Nanobody design against an SMI1/KNR4 family protein

The target is an SMI1/KNR4 family protein from Vibrionaceae.

Target sequence: MNISNKAADSLRMVWLYPNSALNKKIDVSLYKELSEEIPDDILQITEIIPEKDLEKVHNAFSPYMDNSDITPFLVNYGNVVTCIGIGEHNDGFIYCYDADFGCFLLEQNIEFFLYKLVDV

Starting nanobody, numbered sequentially along the chain: EVQLVESGGGVVQPGGSLRLSCAASGFSISDYGLYWYRQAAGIERELIASIKRRGKINYVDSVKGRFTISRDNSENTMYLQMNSLRAEDTGLYYCTAKYIIIGSRYLEDHAEYWGQGTLVTVSS

Predicted starting complex, target first:
């Protein structure tokens, strides 16, 4: 699995500073397309996928995703993973993938994504 | 026995239309995401269209605006309407049905069924 420069830096930030993401919540109301499709108000981040598991997770999820240029790096409550763009066109973009509703672009970089997480 | 059976392939001139069907038996498609793949000679299968369990639809750029995926859960069947066909659309078209459960061990459960394919040939 090839990880782009921006995606690699973003993943490293989360691995070095796990409290920036772990147990934080995505506020679904901030994302119009997502809030229109899914019933949840929040998506809690329950696990950070470690570096050693990234390639295995990417390969396991790829058959079920619409886009092979993304890879999961966070597990959310509610049958959801948070993914990061690893292609040239979407390097470092942050997505929500819901097993029942599909993939939704959230932010263009990790910094905006982490800043908008809520701590309740 | 679980089966997916594609039909509706054939030979068509450029600019023509075909409607593919994917009929399921042995399970209900209502619980699954549904996908069309195509495979041209000498190339790996490529995803071209998907319709998720709750109805969200995605297409690859090369077919967007020309192909329409749909599902009819009461008939246990998925469709692909293909318009404005081009020579590069020639290939074997497969339908799939996929189901996943995500948890702390990542993919906690999954199932994936494939049809045998239906051939589409676009030639002048």
């Amino acid at each position: 699995m090839n990880i782009s420069n921006k995606a690699a830096d973003s993943l490293r930030m989360v691995w070095l500073y796990p409290n920036s993401a772990l147990n934080k919540k995505i506020d679904v109301s901030l994302y119009k397309e997502l809030s229109e499709e899914i019933p949840d108000d929040i998506l809690q981040i329950t696990e950070i996928i470690p570096e050693k598991d990234l390639e295995k997770v990417h390969n396991a999820f790829s058959p079920y995703m619409d886009n092979s240029d993304i890879t999961p790096f966070l597990v959310n409550y509610g049958n959801v993973v948070t993914c990061i763009g690893i292609g040239e066109h979407n390097d470092g973009f942050i997505y929500c993938y819901d097993a029942d509703f599909g993939c939704f672009l959230l932010e263009q970089n990790i910094e905006f994504f982490l800043y908008k997480l809520v701590d309740v | 026995e679980v089966q997916l059976v594609e039909s509706g392939g054939g030979v068509v001139q450029p600019g023509g239309s075909l409607r593919l069907s994917c009929a399921a038996s042995g399970f209900s498609i209502s619980d699954y995401g549904l996908y069309w793949y195509r495979q041209a000679a000498g190339i790996e299968r490529e995803l071209i269209a998907s319709i998720k369990r709750r109805g969200k639809i995605n297409y690859v750029d090369s077919v967007k605006g020309r192909f329409t995926i749909s599902r009819d859960n009461s008939e246990n069947t998925m469709y692909l309407q293909m318009n404005s066909l081009r020579a590069e659309d020639t290939g074997l078209y497969y339908c799939t049905a996929k189901y996943i459960i995500i948890g702390s061990r990542y993919l906690e459960d999954h199932a994936e069924y494939w049809g045998q394919g239906t051939l589409v040939t676009v030639s002048s």

All structures and binding outcomes described here are computed, not measured.

Step 1 makes the replacement R53Y in the binder's CDR2, and predicted affinity is lower. R53 lies against target D100 and forms a salt bridge with it, whereas the tyrosine variant cannot be placed reliably on the target. Losing the positive charge beside that aspartate is a plausible cause. The starting design remains the parent, the best design so far and the one on which the next step is made.

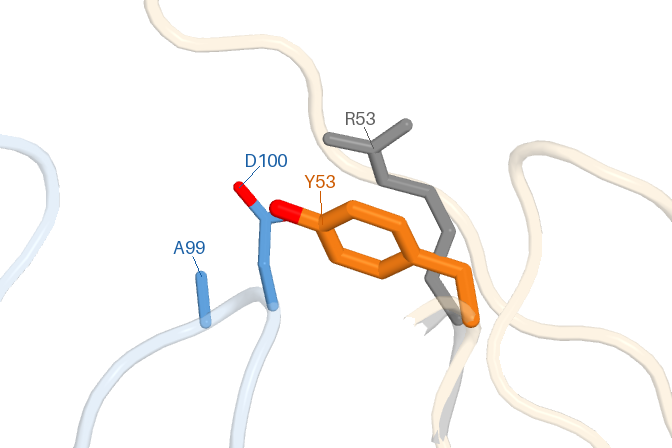
R53Y laid onto the parent's pose near target A99 and D100, with the old side chain in gray, the new one in orange and target residues in blue. Throughout, dashed lines are the polar contacts of just the one model drawn; the discussion ignores those that don't recur across predictions.

Step 2 tries K98R in CDR3, which is predicted to be harmless but no improvement. Like lysine, arginine hydrogen-bonds to the backbone of target P63 and rests on target Y64, so either long, basic side chain seems to serve. Elsewhere, hydrogen bonds from binder Y35 to the target Y64 backbone and from binder N58 to target D66 disappear at no evident cost. The parent keeps K98.

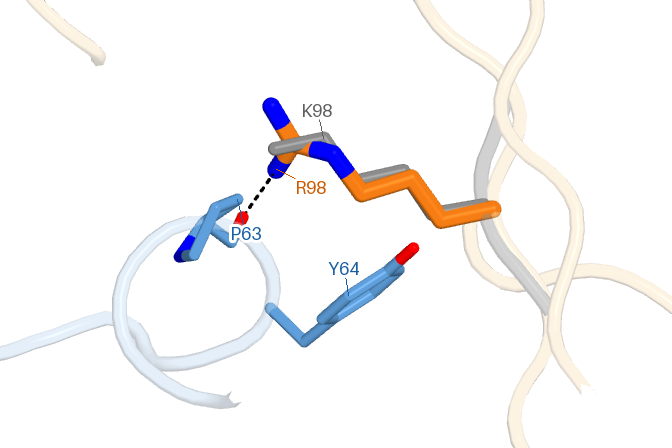
K98R beside target P63 and Y64.

Step 3 is S104M in CDR3. Predicted affinity is essentially unchanged. Serine and methionine both only graze target E47, so the larger side chain finds little to hold. Binder I100 gains a backbone hydrogen bond to target N79, while binder Y35 loses its bond to the target Y64 backbone and binder N58 lets go of target D66. The replacement is not kept.

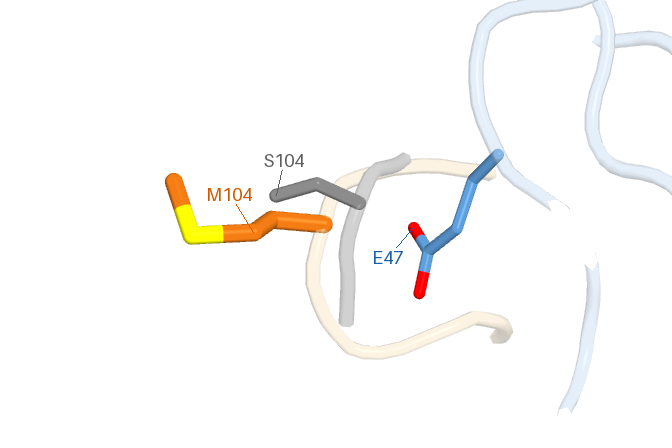
S104M near target E47.

Step 4 combines N58Y in CDR2 with S104P in CDR3, and the pair is predicted to be helpful. N58 both touches and hydrogen-bonds to target D66, and tyrosine retains only the packing. Proline, like serine, hardly reaches target E47. The aromatic ring may offer a broader packing surface, or proline may stiffen the loop, but their contributions cannot be separated. Both enter the new parent.

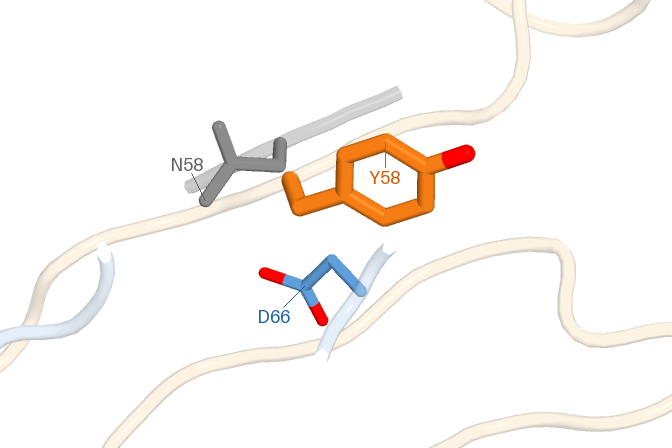
N58Y beside target D66.

Step 5 introduces I102L in CDR3. It is predicted to diminish binding sharply. I102 sits among target F61, N79, V80 and V81, with its backbone hydrogen-bonded to N79, and the leucine variant has no dependable pose. The two side chains are equal in size and similarly hydrophobic, which suggests that this patch depends on the shape of isoleucine, branched close to the backbone. I102 stays.

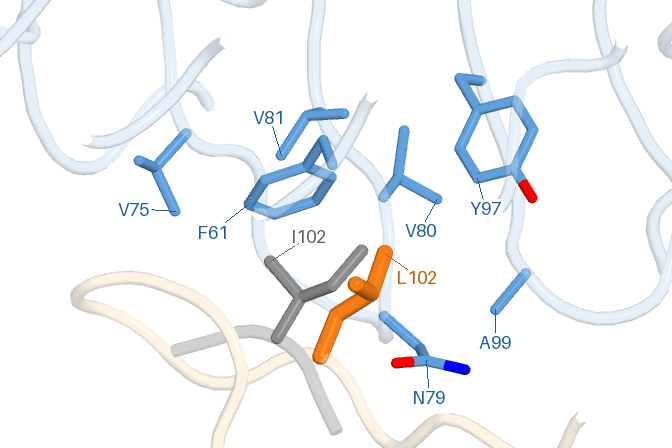
I102L among target F61, V75, N79, V80, V81, Y97 and A99.

Step 6 pairs R54F in CDR2 with I100L in CDR3. Predicted affinity is much higher. R54 lies against target D100 and F101, and phenylalanine preserves that packing while giving up arginine's salt bridge to D100. Leucine keeps the contacts of I100 with target Y64 and A99 and also reaches target F61, while binder I102 now touches target A99. An aromatic neighbor for target F101 and fuller hydrophobic packing under CDR3 could each contribute, though neither is tested alone. This variant becomes the parent.

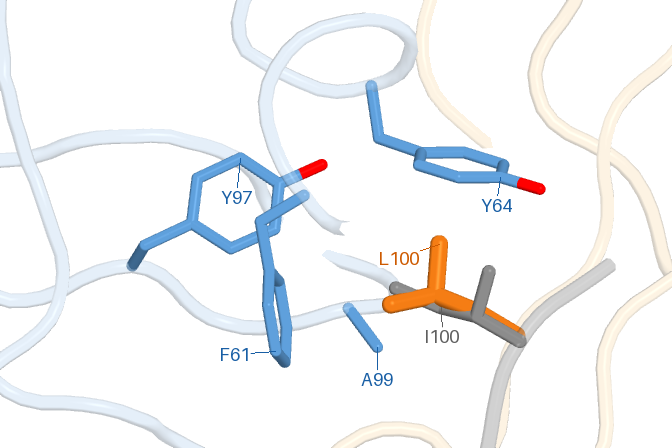
I100L with target F61, Y64, Y97 and A99.

Step 7 makes Y99F and G103M, both in CDR3, and together they are predicted to be very harmful. Before and after, binder position 99 only brushes target Y64 and position 103 only brushes target V75. Binder H110 loses its hydrogen bond to target Y64, but the contacts do little to explain so large a drop. The loop may need the backbone freedom of glycine. Neither replacement is kept.

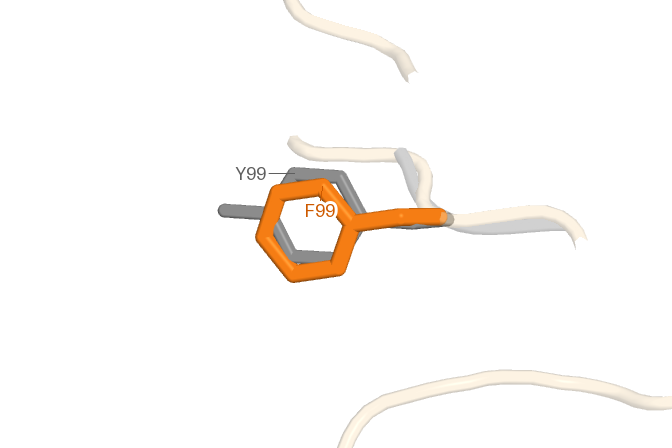
Y99F, with no target residue near enough to be drawn.

Step 8 brings S50Y in CDR2 together with E112S in CDR3. Predicted affinity is far lower. In the parent, S50 hydrogen-bonds to target D66 and E112 scarcely meets target Y64; the variant's placement is uncertain. A bulky tyrosine may not fit where serine makes its bond, although removing the glutamate could also matter. The parent stands.

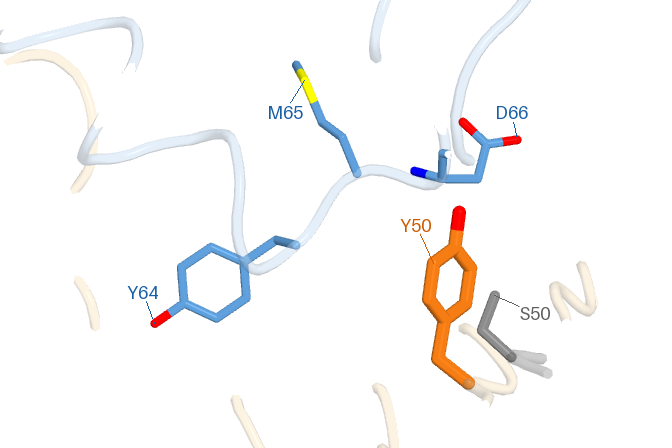
S50Y near target Y64, M65 and D66.

Step 9 tests R53N in CDR2 with K98A in CDR3, a combination predicted to diminish binding greatly. Asparagine lacks the charge for the salt bridge between R53 and target D100. Alanine cannot reproduce the hydrogen bond from K98 to the target P63 backbone and offers less surface to target Y64. No trustworthy pose emerges. The result fits a preference for basic residues at these positions without showing which loss matters more, and both replacements are dropped.

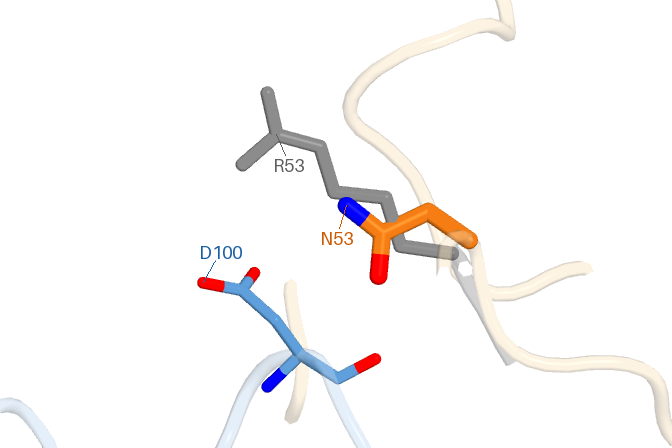
R53N laid onto the parent's pose beside target D100.

Step 10 makes I101N and G103M in CDR3. The pair is predicted to be severely harmful. I101 has only marginal contact with target N79, as does G103 with target V75, yet the variant finds no well-defined position on the target. These residues flank binder I102 and may shape the turn that presents it. G103M also appears in step 7, but with a partner both times, so it cannot take the blame alone. The parent is unchanged.

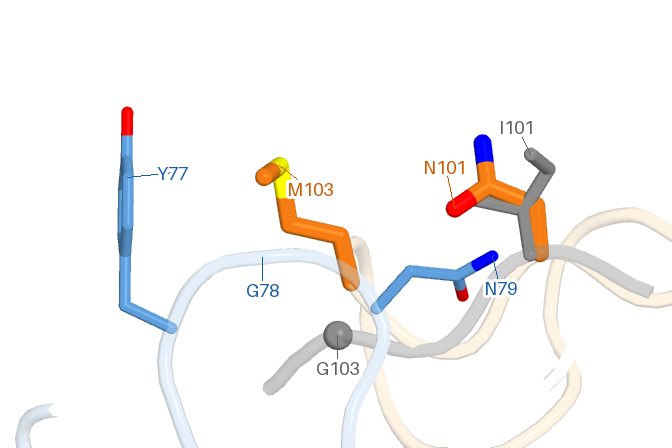
G103M and I101N near target Y77, G78 and N79.

Step 11 is L107I in CDR3, and it is predicted to boost binding strongly. Both side chains rest on A60 and F61 in a target helix. Binder R105 gains a backbone hydrogen bond to target E47, while binder H110 loses its bond to target Y64, which therefore looks dispensable. With the direct partners unchanged, the different branching may help by settling the neighboring loop against the target. I107 is carried forward in the new parent.

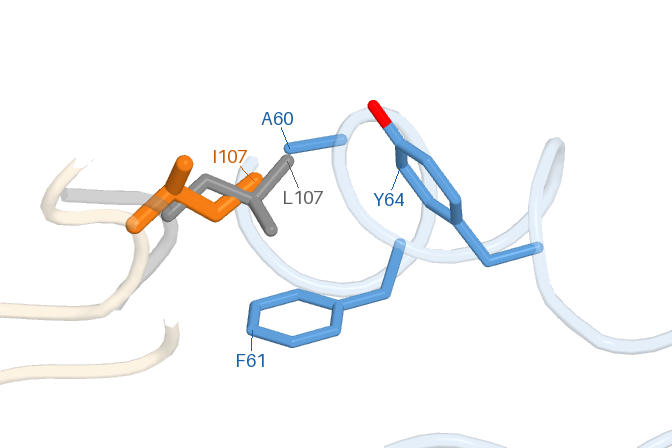
L107I with target A60, F61 and Y64.

Step 12 introduces Y58P in CDR2 and Y99P in CDR3. Predicted affinity is much lower. The parent's Y58 leans on target D66 and its Y99 just skims target Y64, but the variant cannot be positioned with confidence. Proline restricts the backbone and removes an amide hydrogen, so either replacement could distort the binder's local structure. Neither is retained.

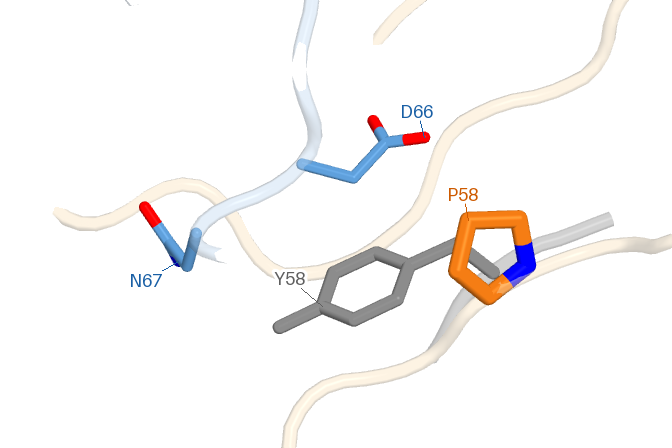
Y58P laid onto the parent's pose near target D66 and N67.

Step 13 tries F54Y in CDR2, which is predicted to be harmful. Either ring lies against target D100 and F101. The variant even adds hydrogen bonds from binder Y35 and H110 to target Y64, and packing between binder K98 and target P63, so the contacts do not account for the decline. Perhaps the added hydroxyl is partly shielded from water without finding a partner. The parent keeps F54.

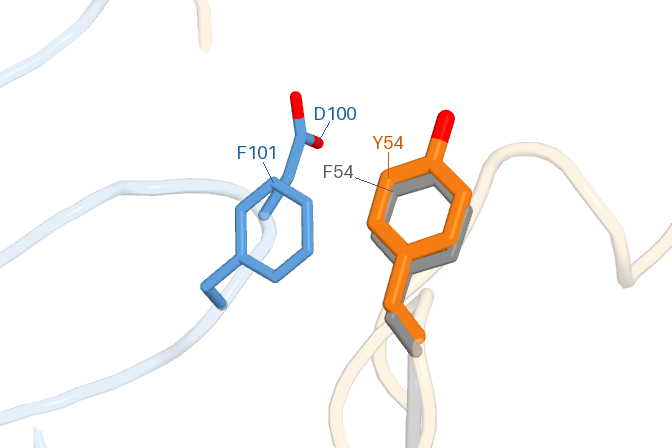
F54Y beside target D100 and F101.

Step 14 combines Y99I and L100Y in CDR3. They are predicted to diminish binding substantially. Binder position 99 loses its faint contact with target Y64. Tyrosine at 100 meets target F61, Y64 and A99 as leucine does, and adds a backbone hydrogen bond to target N79. Target E47 now bonds to binder Y106 instead of the R105 backbone, and binder I107 reaches target Y64. The added contacts evidently do not mean a better fit: the larger ring may crowd the site, or Y99 may support the loop. The variant is set aside.

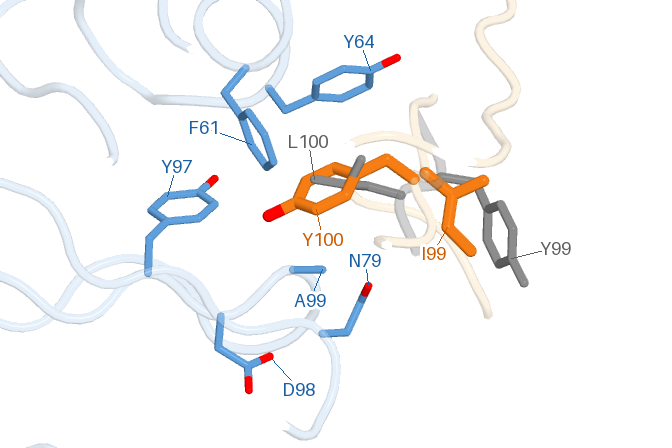
L100Y and Y99I with target F61, Y64, N79, Y97, D98 and A99.

Step 15 makes I101V and I102F in CDR3, and predicted affinity is far lower. Binder position 101 stays at the fringe of target N79. Phenylalanine retains the contacts of I102 and adds target Y97, while binder K56 picks up target F101. However, binder L100 loses its packing with target F61, and binder R105 its backbone bond to target E47. The ring may push the surrounding loop out of place, consistent with the shape sensitivity in step 5, though valine could contribute. The parent is retained.

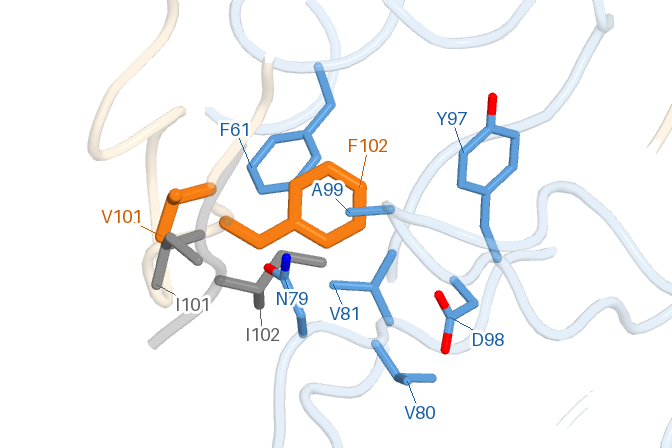
I102F and I101V among target F61, N79, V80, V81, Y97, D98 and A99.

The best design overall is the one from step 11, carrying R54F, N58Y, I100L, S104P and L107I. Its predicted affinity is much higher than that of the starting design, and its interface is modelled with confidence.

Final sequence: EVQLVESGGGVVQPGGSLRLSCAASGFSISDYGLYWYRQAAGIERELIASIKRFGKIYYVDSVKGRFTISRDNSENTMYLQMNSLRAEDTGLYYCTAKYLIIGPRYIEDHAEYWGQGTLVTVSS

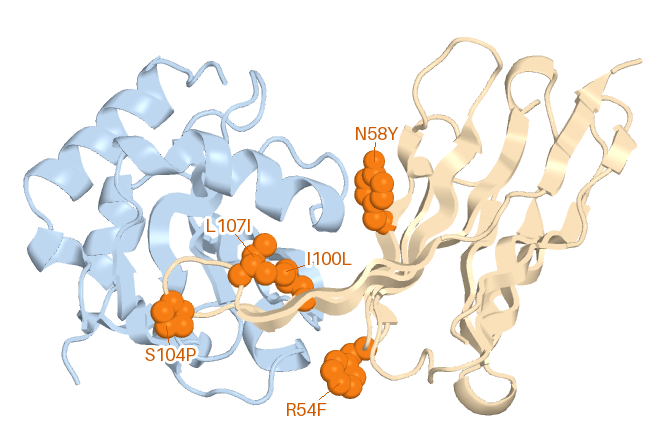
The whole final complex, with the target in pale blue, the binder in pale orange and side chains that differ from the start as orange spheres.

Against this target, the predictions favor precisely shaped aliphatic side chains in CDR3, gathered around target F61. Binder L100 also covers target Y64 and A99, I102 fits against target N79, V80 and V81, and I107 rests by target A60. Isoleucine is strongly preferred to leucine at both 102 and 107. Binder Y106, never varied, extends the interface over target I49, V57, F61 and V75 and hydrogen-bonds to target D53, while the binder R105 backbone bonds to target E47.

Around that core, the predictions favor arginine at binder position 53 for target D100, lysine or arginine at 98 for the target P63 backbone, and phenylalanine over tyrosine at 54 beside target F101. Target D66 is met by a hydrogen bond from the binder's small S50, a salt bridge from its K52, and packing from its Y58 and framework L47. Binder Y58 and P104 are supported only as a pair.

The changes to avoid in the binder are removing the charge at 53 and altering the shape at 102. On the less direct evidence of paired replacements, the predictions also disfavor bulky rings at 50 or 100, proline at 58 or 99, and changes to Y99, I101 and G103, which hardly contact the target but may hold CDR3 in shape.